The binder studied here covers a patchwork of short strands and loops on a SET domain-containing protein from Gammaproteobacteria, a surface that mixes aromatic and aliphatic side chains with aspartates. It is a nanobody, numbered sequentially along its chain rather than by an antibody scheme. All structures and binding outcomes below come from computation, not experiment.

Target: MANKVLVKESGIHGLGLFAKQKIRKGEVIGAIKPKRAKRNGPHVLWVSDTEGHKVEGPLRYINHSPAPNACYCDDLTVIALKDIQPGDEITHNYGTDWHQE

Starting nanobody: QVQLVETGGGLVQAGGSLRLSCVASGGPLIFYRMGWFRQAPGKERDFVAGISSLGTSTYYQDSVKGRFTISRDNAKNTVYLQMNSLKPEDTAVYYCKAINLFIPSSDDGGGVWGRGTLVTVSS

Predicted starting complex, target first:
Amino acid sequence: MANKVLVKESGIHGLGLFAKQKIRKGEVIGAIKPKRAKRNGPHVLWVSDTEGHKVEGPLRYINHSPAPNACYCDDLTVIALKDIQPGDEITHNYGTDWHQE
Amino acid sequence: QVQLVETGGGLVQAGGSLRLSCVASGGPLIFYRMGWFRQAPGKERDFVAGISSLGTSTYYQDSVKGRFTISRDNAKNTVYLQMNSLKPEDTAVYYCKAINLFIPSSDDGGGVWGRGTLVTVSS
């Protein structure tokens, strides 16, 4: 992961996660270390009704896009949905209510 | 926002099979874990089956294990419920639900529901 991505200022919002090298469609961009959350909060990934995990490290900087190039998955990975070129920002579709939070 | 439409319900004799489909529009389903639920007359809506966002994990209510199979085809934006060995007790309106991974599940806050499809199993 560290050789594939970096965190820097985003044109979308705040800091963002960016590709350092080409990432191929279907490639695992990173894995989320299991860390059970006791309650909801920023960047908690819910794999079931009762099991949430805090997303820590660089992956927490993945910004929203309605036309994203990546996907958080409930197996605790982030995967590329399409080829991602060096310098591209890595994005996920959090849904319309996420920032409403 | 994603919108869900269930199809494939109908009248079937006990021992028969049906395949339900849940087709999504307004957004890709890959961003959601998915579930099938059912509501018999006069009862609360009950969990039937669930599937992870990539389809690598599946979950079933005990009463349907071995008879029902949930699957998904993210390229077709569709979730399926194959129902075999149907019993009159399976009679219900079946609902598809899309559950956002970053919002904890609740009655209204954690997901989007389809409008349902009626399954009637006669003896």
């Amino acid at each position: 992961m560290a050789n594939k991505v970096l965190v820097k200022e985003s044109g979308i919002h705040g800091l963002g996660l960016f590709a350092k090298q080409k990432i191929r469609k279907g490639e695992v961009i990173g894995a989320i270390k299991p860390k059970r959350a006791k309650r909801n909060g920023p960047h908690v990934l819910w794999v079931s009704d009762t099991e949430g995990h805090k997303v820590e490290g660089p992956l927490r900087y993945i910004n929203h896009s309605p036309a994203p190039n990546a996907c958080y998955c409930d197996d605790l990975t982030v995967i590329a949905l399409k080829d991602i070129q060096p310098g591209d920002e890595i994005t996920h579709n959090y849904g319309t209510d996420w920032h409403q939070e | 926002q994603v919108q869900l439409v269930e199809t494939g319900g109908g009248l079937v004799q006990a021992g028969g099979s049906l395949r339900l489909s849940c087709v999504a529009s307004g957004g890709p389903l890959i961003f959601y874990r998915m579930g099938w639920f059912r509501q018999a007359p006069g009862k609360e809506r009950d969990f039937v089956a669930g599937i992870s966002s990539l389809g690598t994990s599946t979950y079933y209510q005990d009463s349907v294990k071995g008879r029902f199979t949930i699957s998904r085809d993210n390229a077709k934006n569709t979730v399926y419920l194959q129902m075999n060995s149907l019993k009159p007790e399976d009679t219900a309106v079946y609902y598809c639900k899309a559950i956002n991974l970053f919002i904890p599940s609740s009655d209204d806050g954690g997901g989007v529901w389809g409008r349902g499809t009626l399954v009637t199993v006669s003896s």

Each design makes substitutions in the working design, the best nanobody so far.

## Design 1: S53H and L101A

The binder's Ser53, in CDR2, hydrogen-bonds to the target's Asp74. Leu101, in CDR3, rests against target Leu45, Cys73 and Asp74 and pairs backbones with Trp46. With S53H and L101A, the working design is predicted to remain much the better binder. No reliable pose emerges. Histidine may crowd the site, or alanine may leave a gap.

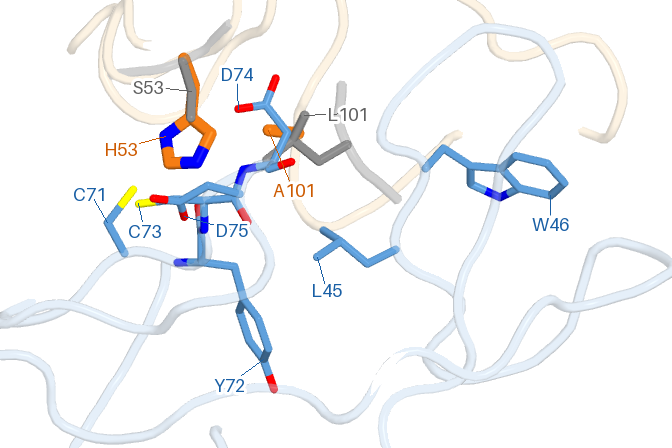
S53H and L101A overlaid on the earlier pose near target Leu45, Trp46 and Asp74, with old side chains gray, new ones orange and target residues blue. In every panel, a dashed line is a polar contact in that particular model; the text counts only contacts that most of the models share.

## Design 2: S53N and L54I

S53N changes the same serine, and L54I replaces a neighbor lying against target Cys73. In predicted binding, this variant is superior to the working design. Asn53 keeps hydrogen bonding to Asp74 while reaching Cys73 and the backbone of Tyr72, and Ile54 stays on Cys73. The longer reach of the amide plausibly helps. Both substitutions carry forward.

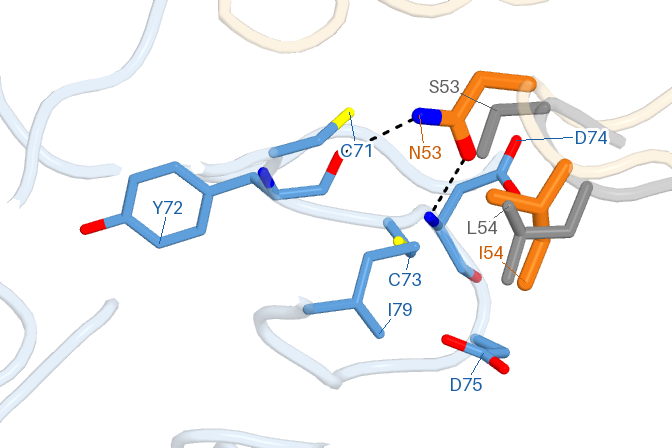
S53N and L54I beside target Tyr72, Cys73 and Asp74.

## Design 3: R33K and F102L

The binder's Arg33, in CDR1, contacts target Ser48 and forms a salt bridge with Asp49. Its Phe102, in CDR3, nestles among target Val44, Leu45, Tyr72 and Tyr94. Modelling R33K with F102L gives a large loss in binding, with no dependable pose. Both look conservative, but lysine lacks arginine's broad hydrogen-bonding head and leucine has no ring. Either could matter.

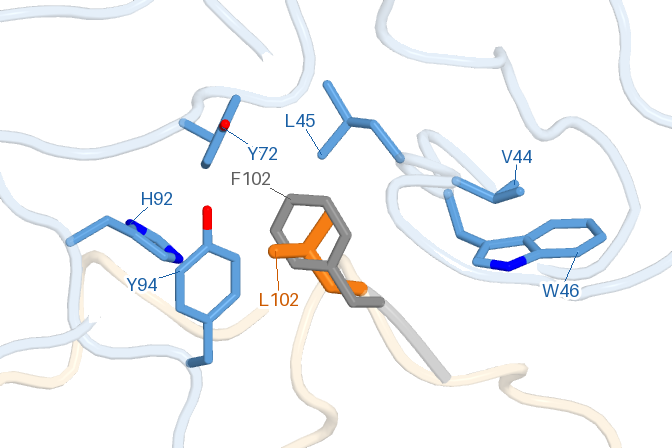
F102L among target Val44, Leu45, Tyr72 and Tyr94.

## Design 4: N53K and F102I

N53K replaces the amide bonded to the target backbone at Tyr72 and Asp74, while F102I changes the ring between the target's tyrosines. If these go ahead, the working design is expected to stay far in front. The pose is unresolved. Lysine may be too long for its site, and isoleucine may fill the aromatic pocket poorly.

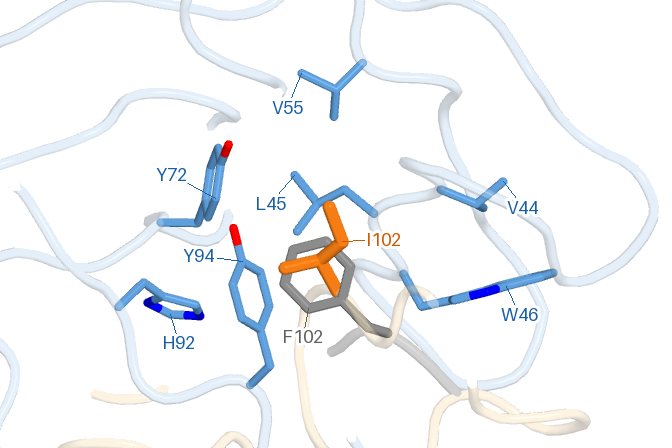
F102I with target Val44, Leu45, Tyr72 and Tyr94.

## Design 5: I54M and I103S

The binder's Ile54 sits on target Cys73, whereas Ile103 only grazes Trp46 and Asp97. I54M with I103S makes the nanobody far superior in predicted binding.

Met54 covers both Cys73 and Asp74. The backbones of binder residues 54 to 56 now hydrogen-bond to Asp74, although Asn53 gives up its own backbone bond there. Flexible methionine may let CDR2 settle around the aspartate. Ser103 makes little contact, but a contribution from it cannot be excluded. Both are kept.

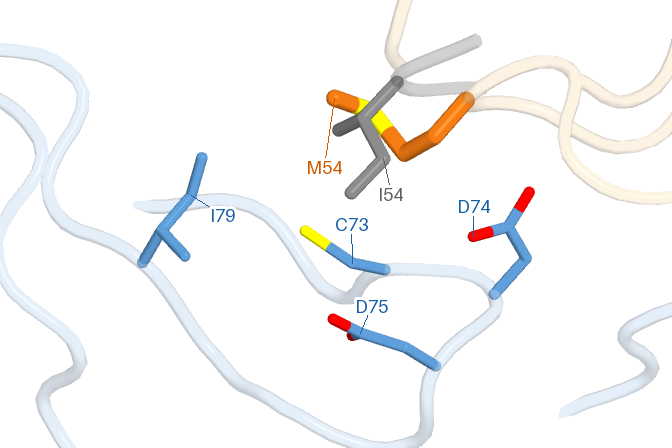
I54M next to target Cys73 and Asp74.

## Design 6: F31V and D108H

The binder's Phe31, in CDR1, spreads across target Pro68, Cys71, Leu81, His92 and Asn93. Asp108, in CDR3, has no lasting target contact. The computed result for F31V with D108H is a loss relative to the working design. Val31 retains only Cys71 and His92, and His108 makes no stable contact either, so valine may be too short for this patch.

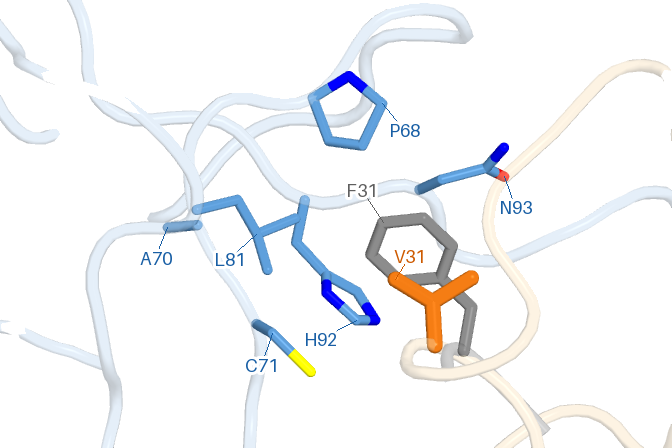
F31V facing target Pro68, Cys71, Leu81 and His92.

## Design 7: L101Y and F102Q

The binder's Leu101 now leans on target Leu45 and pairs with the Trp46 backbone. Phe102 contacts His43, Val44, Leu45, Tyr72 and Tyr94. Given L101Y and F102Q, the working design is predicted to be the stronger binder by far. Tyr101 adds contact with Tyr72, but Gln102 packs only against Tyr94. A polar side chain probably leaves this greasy pocket poorly filled.

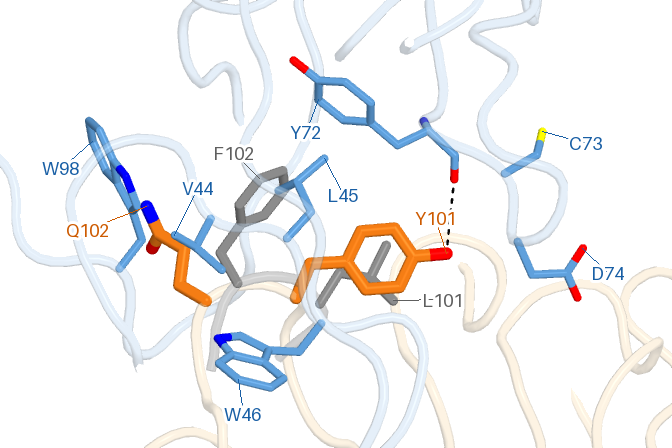
L101Y and F102Q near target Leu45, Trp46 and Tyr72.

## Design 8: G55Y and L101R

G55Y alters a CDR2 glycine whose backbone bonds to target Asp74, and L101R replaces the leucine on Leu45. The variant is expected to bind far worse than the working design. Arg101 gains a salt bridge with Asp74 and Tyr55 reaches Asp75, but the pose shifts, and binder residues 54 and 55 lose their backbone bonds to Asp74. The added bulk may disturb the loop's fit.

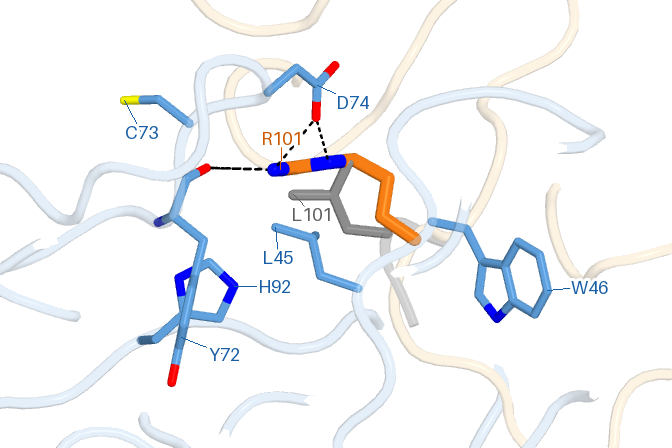
L101R near target Leu45, Tyr72 and Asp74.

## Design 9: F102E and S103K

F102E swaps the pocket's ring for an acid, and S103K replaces a serine that brushes target Asn40 and Trp46. Modelled binding shows a large loss, and no convincing pose is found. Burying a carboxylate among hydrophobic groups is a likely cost, though lysine's share is unknown.

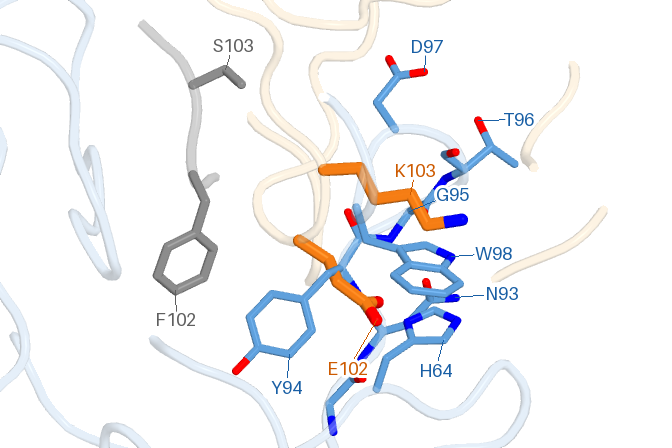
F102E and S103K overlaid on the earlier pose, with target His92, Tyr94 and Asp97.

## Design 10: F31L and S103G

F31L changes the ring spanning the patch around target Cys71, and S103G trims the lightly engaged serine. With both, the working design is predicted to be roughly matched, and it stays in place. Leu31 touches only Cys71 and Asn93, while Gly103 remains peripheral. The contacts do not explain why this pair fares better than the one containing valine.

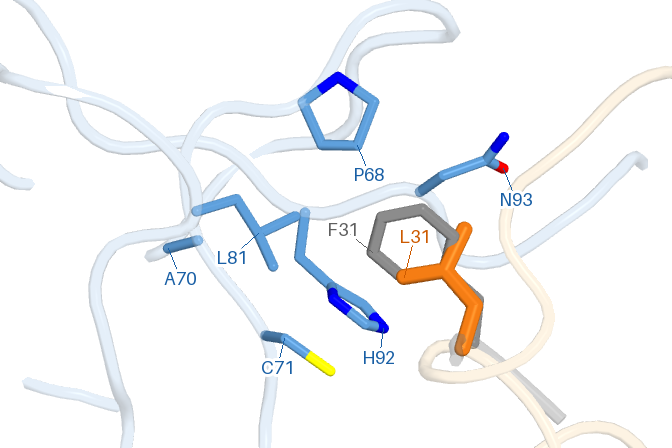
F31L facing target Cys71, Leu81 and Asn93.

## Design 11: M54N and F102W

The binder's Met54 covers target Cys73 and Asp74, and Phe102 occupies the pocket by Tyr72 and Tyr94. M54N with F102W leaves the nanobody inferior in predicted binding. Trp102 keeps the pocket contacts and extends to Val55 and His92. Asn54 holds its backbone bond to Asp74 but loses the packing. That loss may outweigh the larger ring's reach, or tryptophan may itself fit less comfortably.

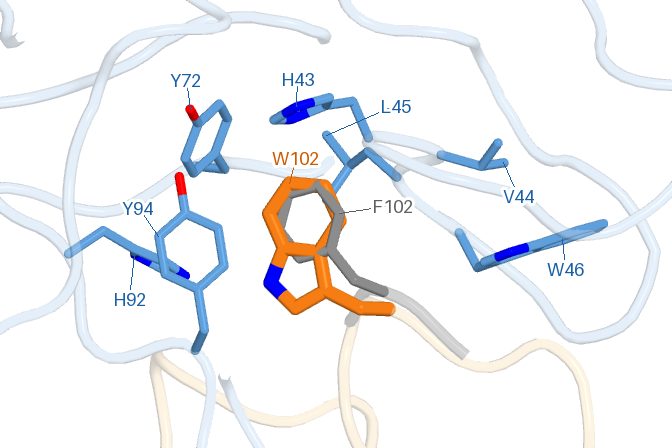
F102W among target His43, Tyr72, His92 and Tyr94.

## Design 12: S52D and N100D

The binder's Ser52, in CDR2, hydrogen-bonds to target Asp74, and Asn100, in CDR3, bonds to the Tyr94 backbone. For S52D with N100D, the computed result is a large loss, without a trustworthy pose. An acid at position 52 would face Asp74, making charge repulsion a plausible cause.

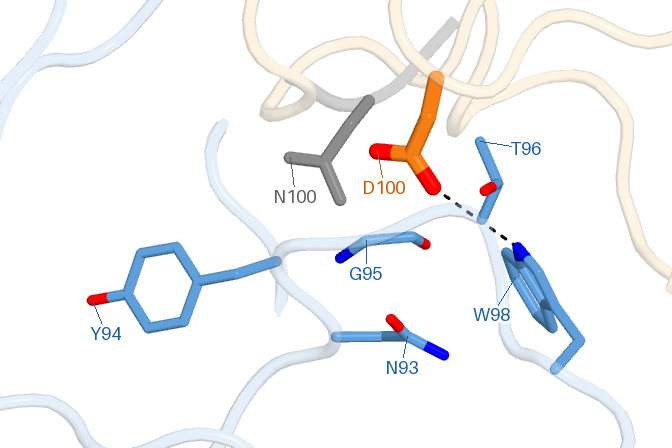
N100D beside target Tyr94, Gly95 and Thr96.

## Design 13: R33Y and S52I

The binder's Arg33 now runs along target Trp46, Val47 and Ser48, keeping its salt bridge to Asp49, while Ser52 bonds to Asp74. Should R33Y and S52I go in, the working design is expected to remain far better. No pose is established, perhaps because each substitution removes a polar partner suited to an aspartate.

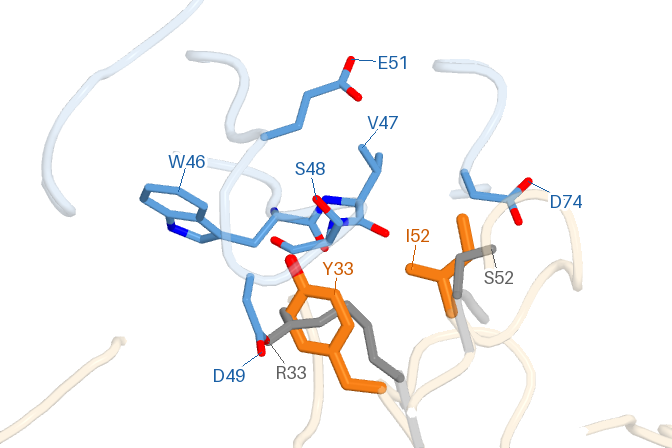
R33Y and S52I overlaid on the earlier pose near target Trp46, Asp49 and Asp74.

## Design 14: M54H and L101I

M54H replaces the methionine over target Cys73 and Asp74, and L101I reshapes the leucine against Leu45. Predicted binding is far inferior to that of the working design, and the pose is uncertain. Histidine may pack less well than a flexible nonpolar chain, and isoleucine's branch near the backbone could hinder pairing with Trp46.

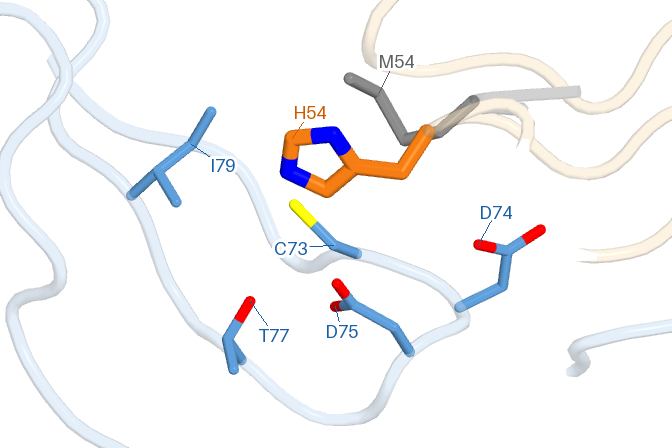
M54H near target Cys73, Asp74 and Asp75.

## Design 15: S57T and N100D

The binder's Ser57, in CDR2, has no persistent target contact, and Asn100 bonds to the Tyr94 backbone. Modelling S57T with N100D shows a gain in binding over the working design.

Thr57 only skims Val47 and Asp74. Asp100 lies against Gly95 and hydrogen-bonds to Thr96 and the Asp97 backbone, while the binder's Tyr32 and Gly111 also engage this loop. A carboxylate suits backbone NH and hydroxyl donors, which may explain the gain and points to S52D as the likelier problem in design 12. Both substitutions carry forward.

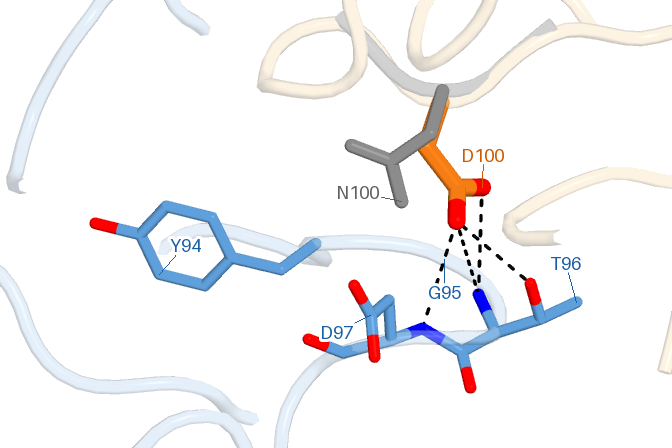
N100D against target Gly95, Thr96 and Asp97.

## Design 16: R33L and G111H

R33L replaces the arginine paired with target Asp49, and G111H changes a CDR3 glycine whose backbone bonds to Thr96. With these, the working design is predicted to remain much the stronger binder. No credible pose results. Leucine cannot form the salt bridge, and histidine may crowd the target loop.

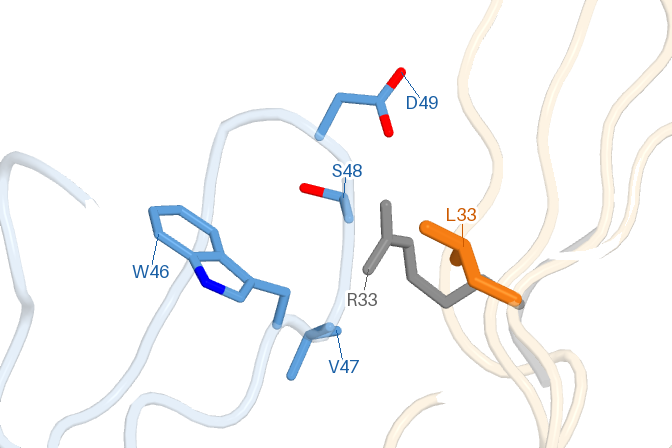
R33L overlaid on the earlier pose beside target Trp46, Ser48 and Asp49.

## What this target wants

Design 15 is the best overall, carrying S53N, L54M, S57T, N100D and I103S. Its modelled interface is confident, and it is predicted to bind far better than the starting nanobody.

Final nanobody: QVQLVETGGGLVQAGGSLRLSCVASGGPLIFYRMGWFRQAPGKERDFVAGISNMGTTTYYQDSVKGRFTISRDNAKNTVYLQMNSLKPEDTAVYYCKAIDLFSPSSDDGGGVWGRGTLVTVSS

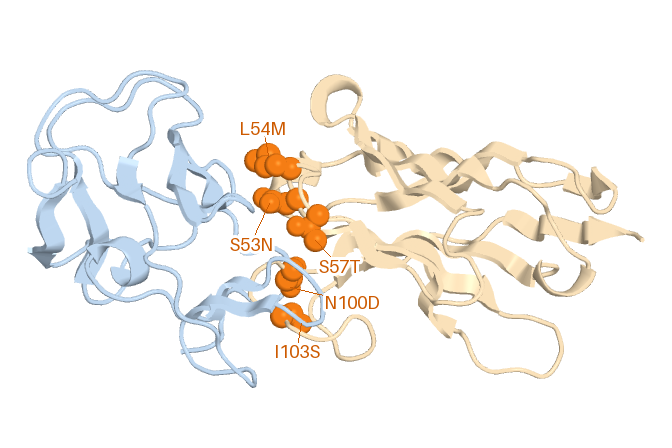
The final complex, with the target pale blue, the binder pale orange and side chains that differ from the start as orange spheres.

Since substitutions come in pairs, single-position lessons are inferences. The predictions favor a CDR2 that wraps target Asp74 in hydrogen bonds, with small polar Ser52, Asn53, flexible nonpolar Met54 and Gly55. In CDR3 they favor Asp100 against the target's Gly95 to Asp97 loop, Leu101 on Leu45, and Phe102 in the pocket between Tyr72 and Tyr94. In CDR1 they favor Arg33 opposite target Asp49 and a sizeable hydrophobic residue at 31, either phenylalanine or leucine. Binder position 103 seems content with serine or glycine.

The predictions argue against an acid or bulk at binder position 52, polar replacements at 54, and anything nonaromatic at 102. Every design that replaces Arg33 or Leu101 is also predicted to bind far worse, even when the swap looks conservative or adds a salt bridge.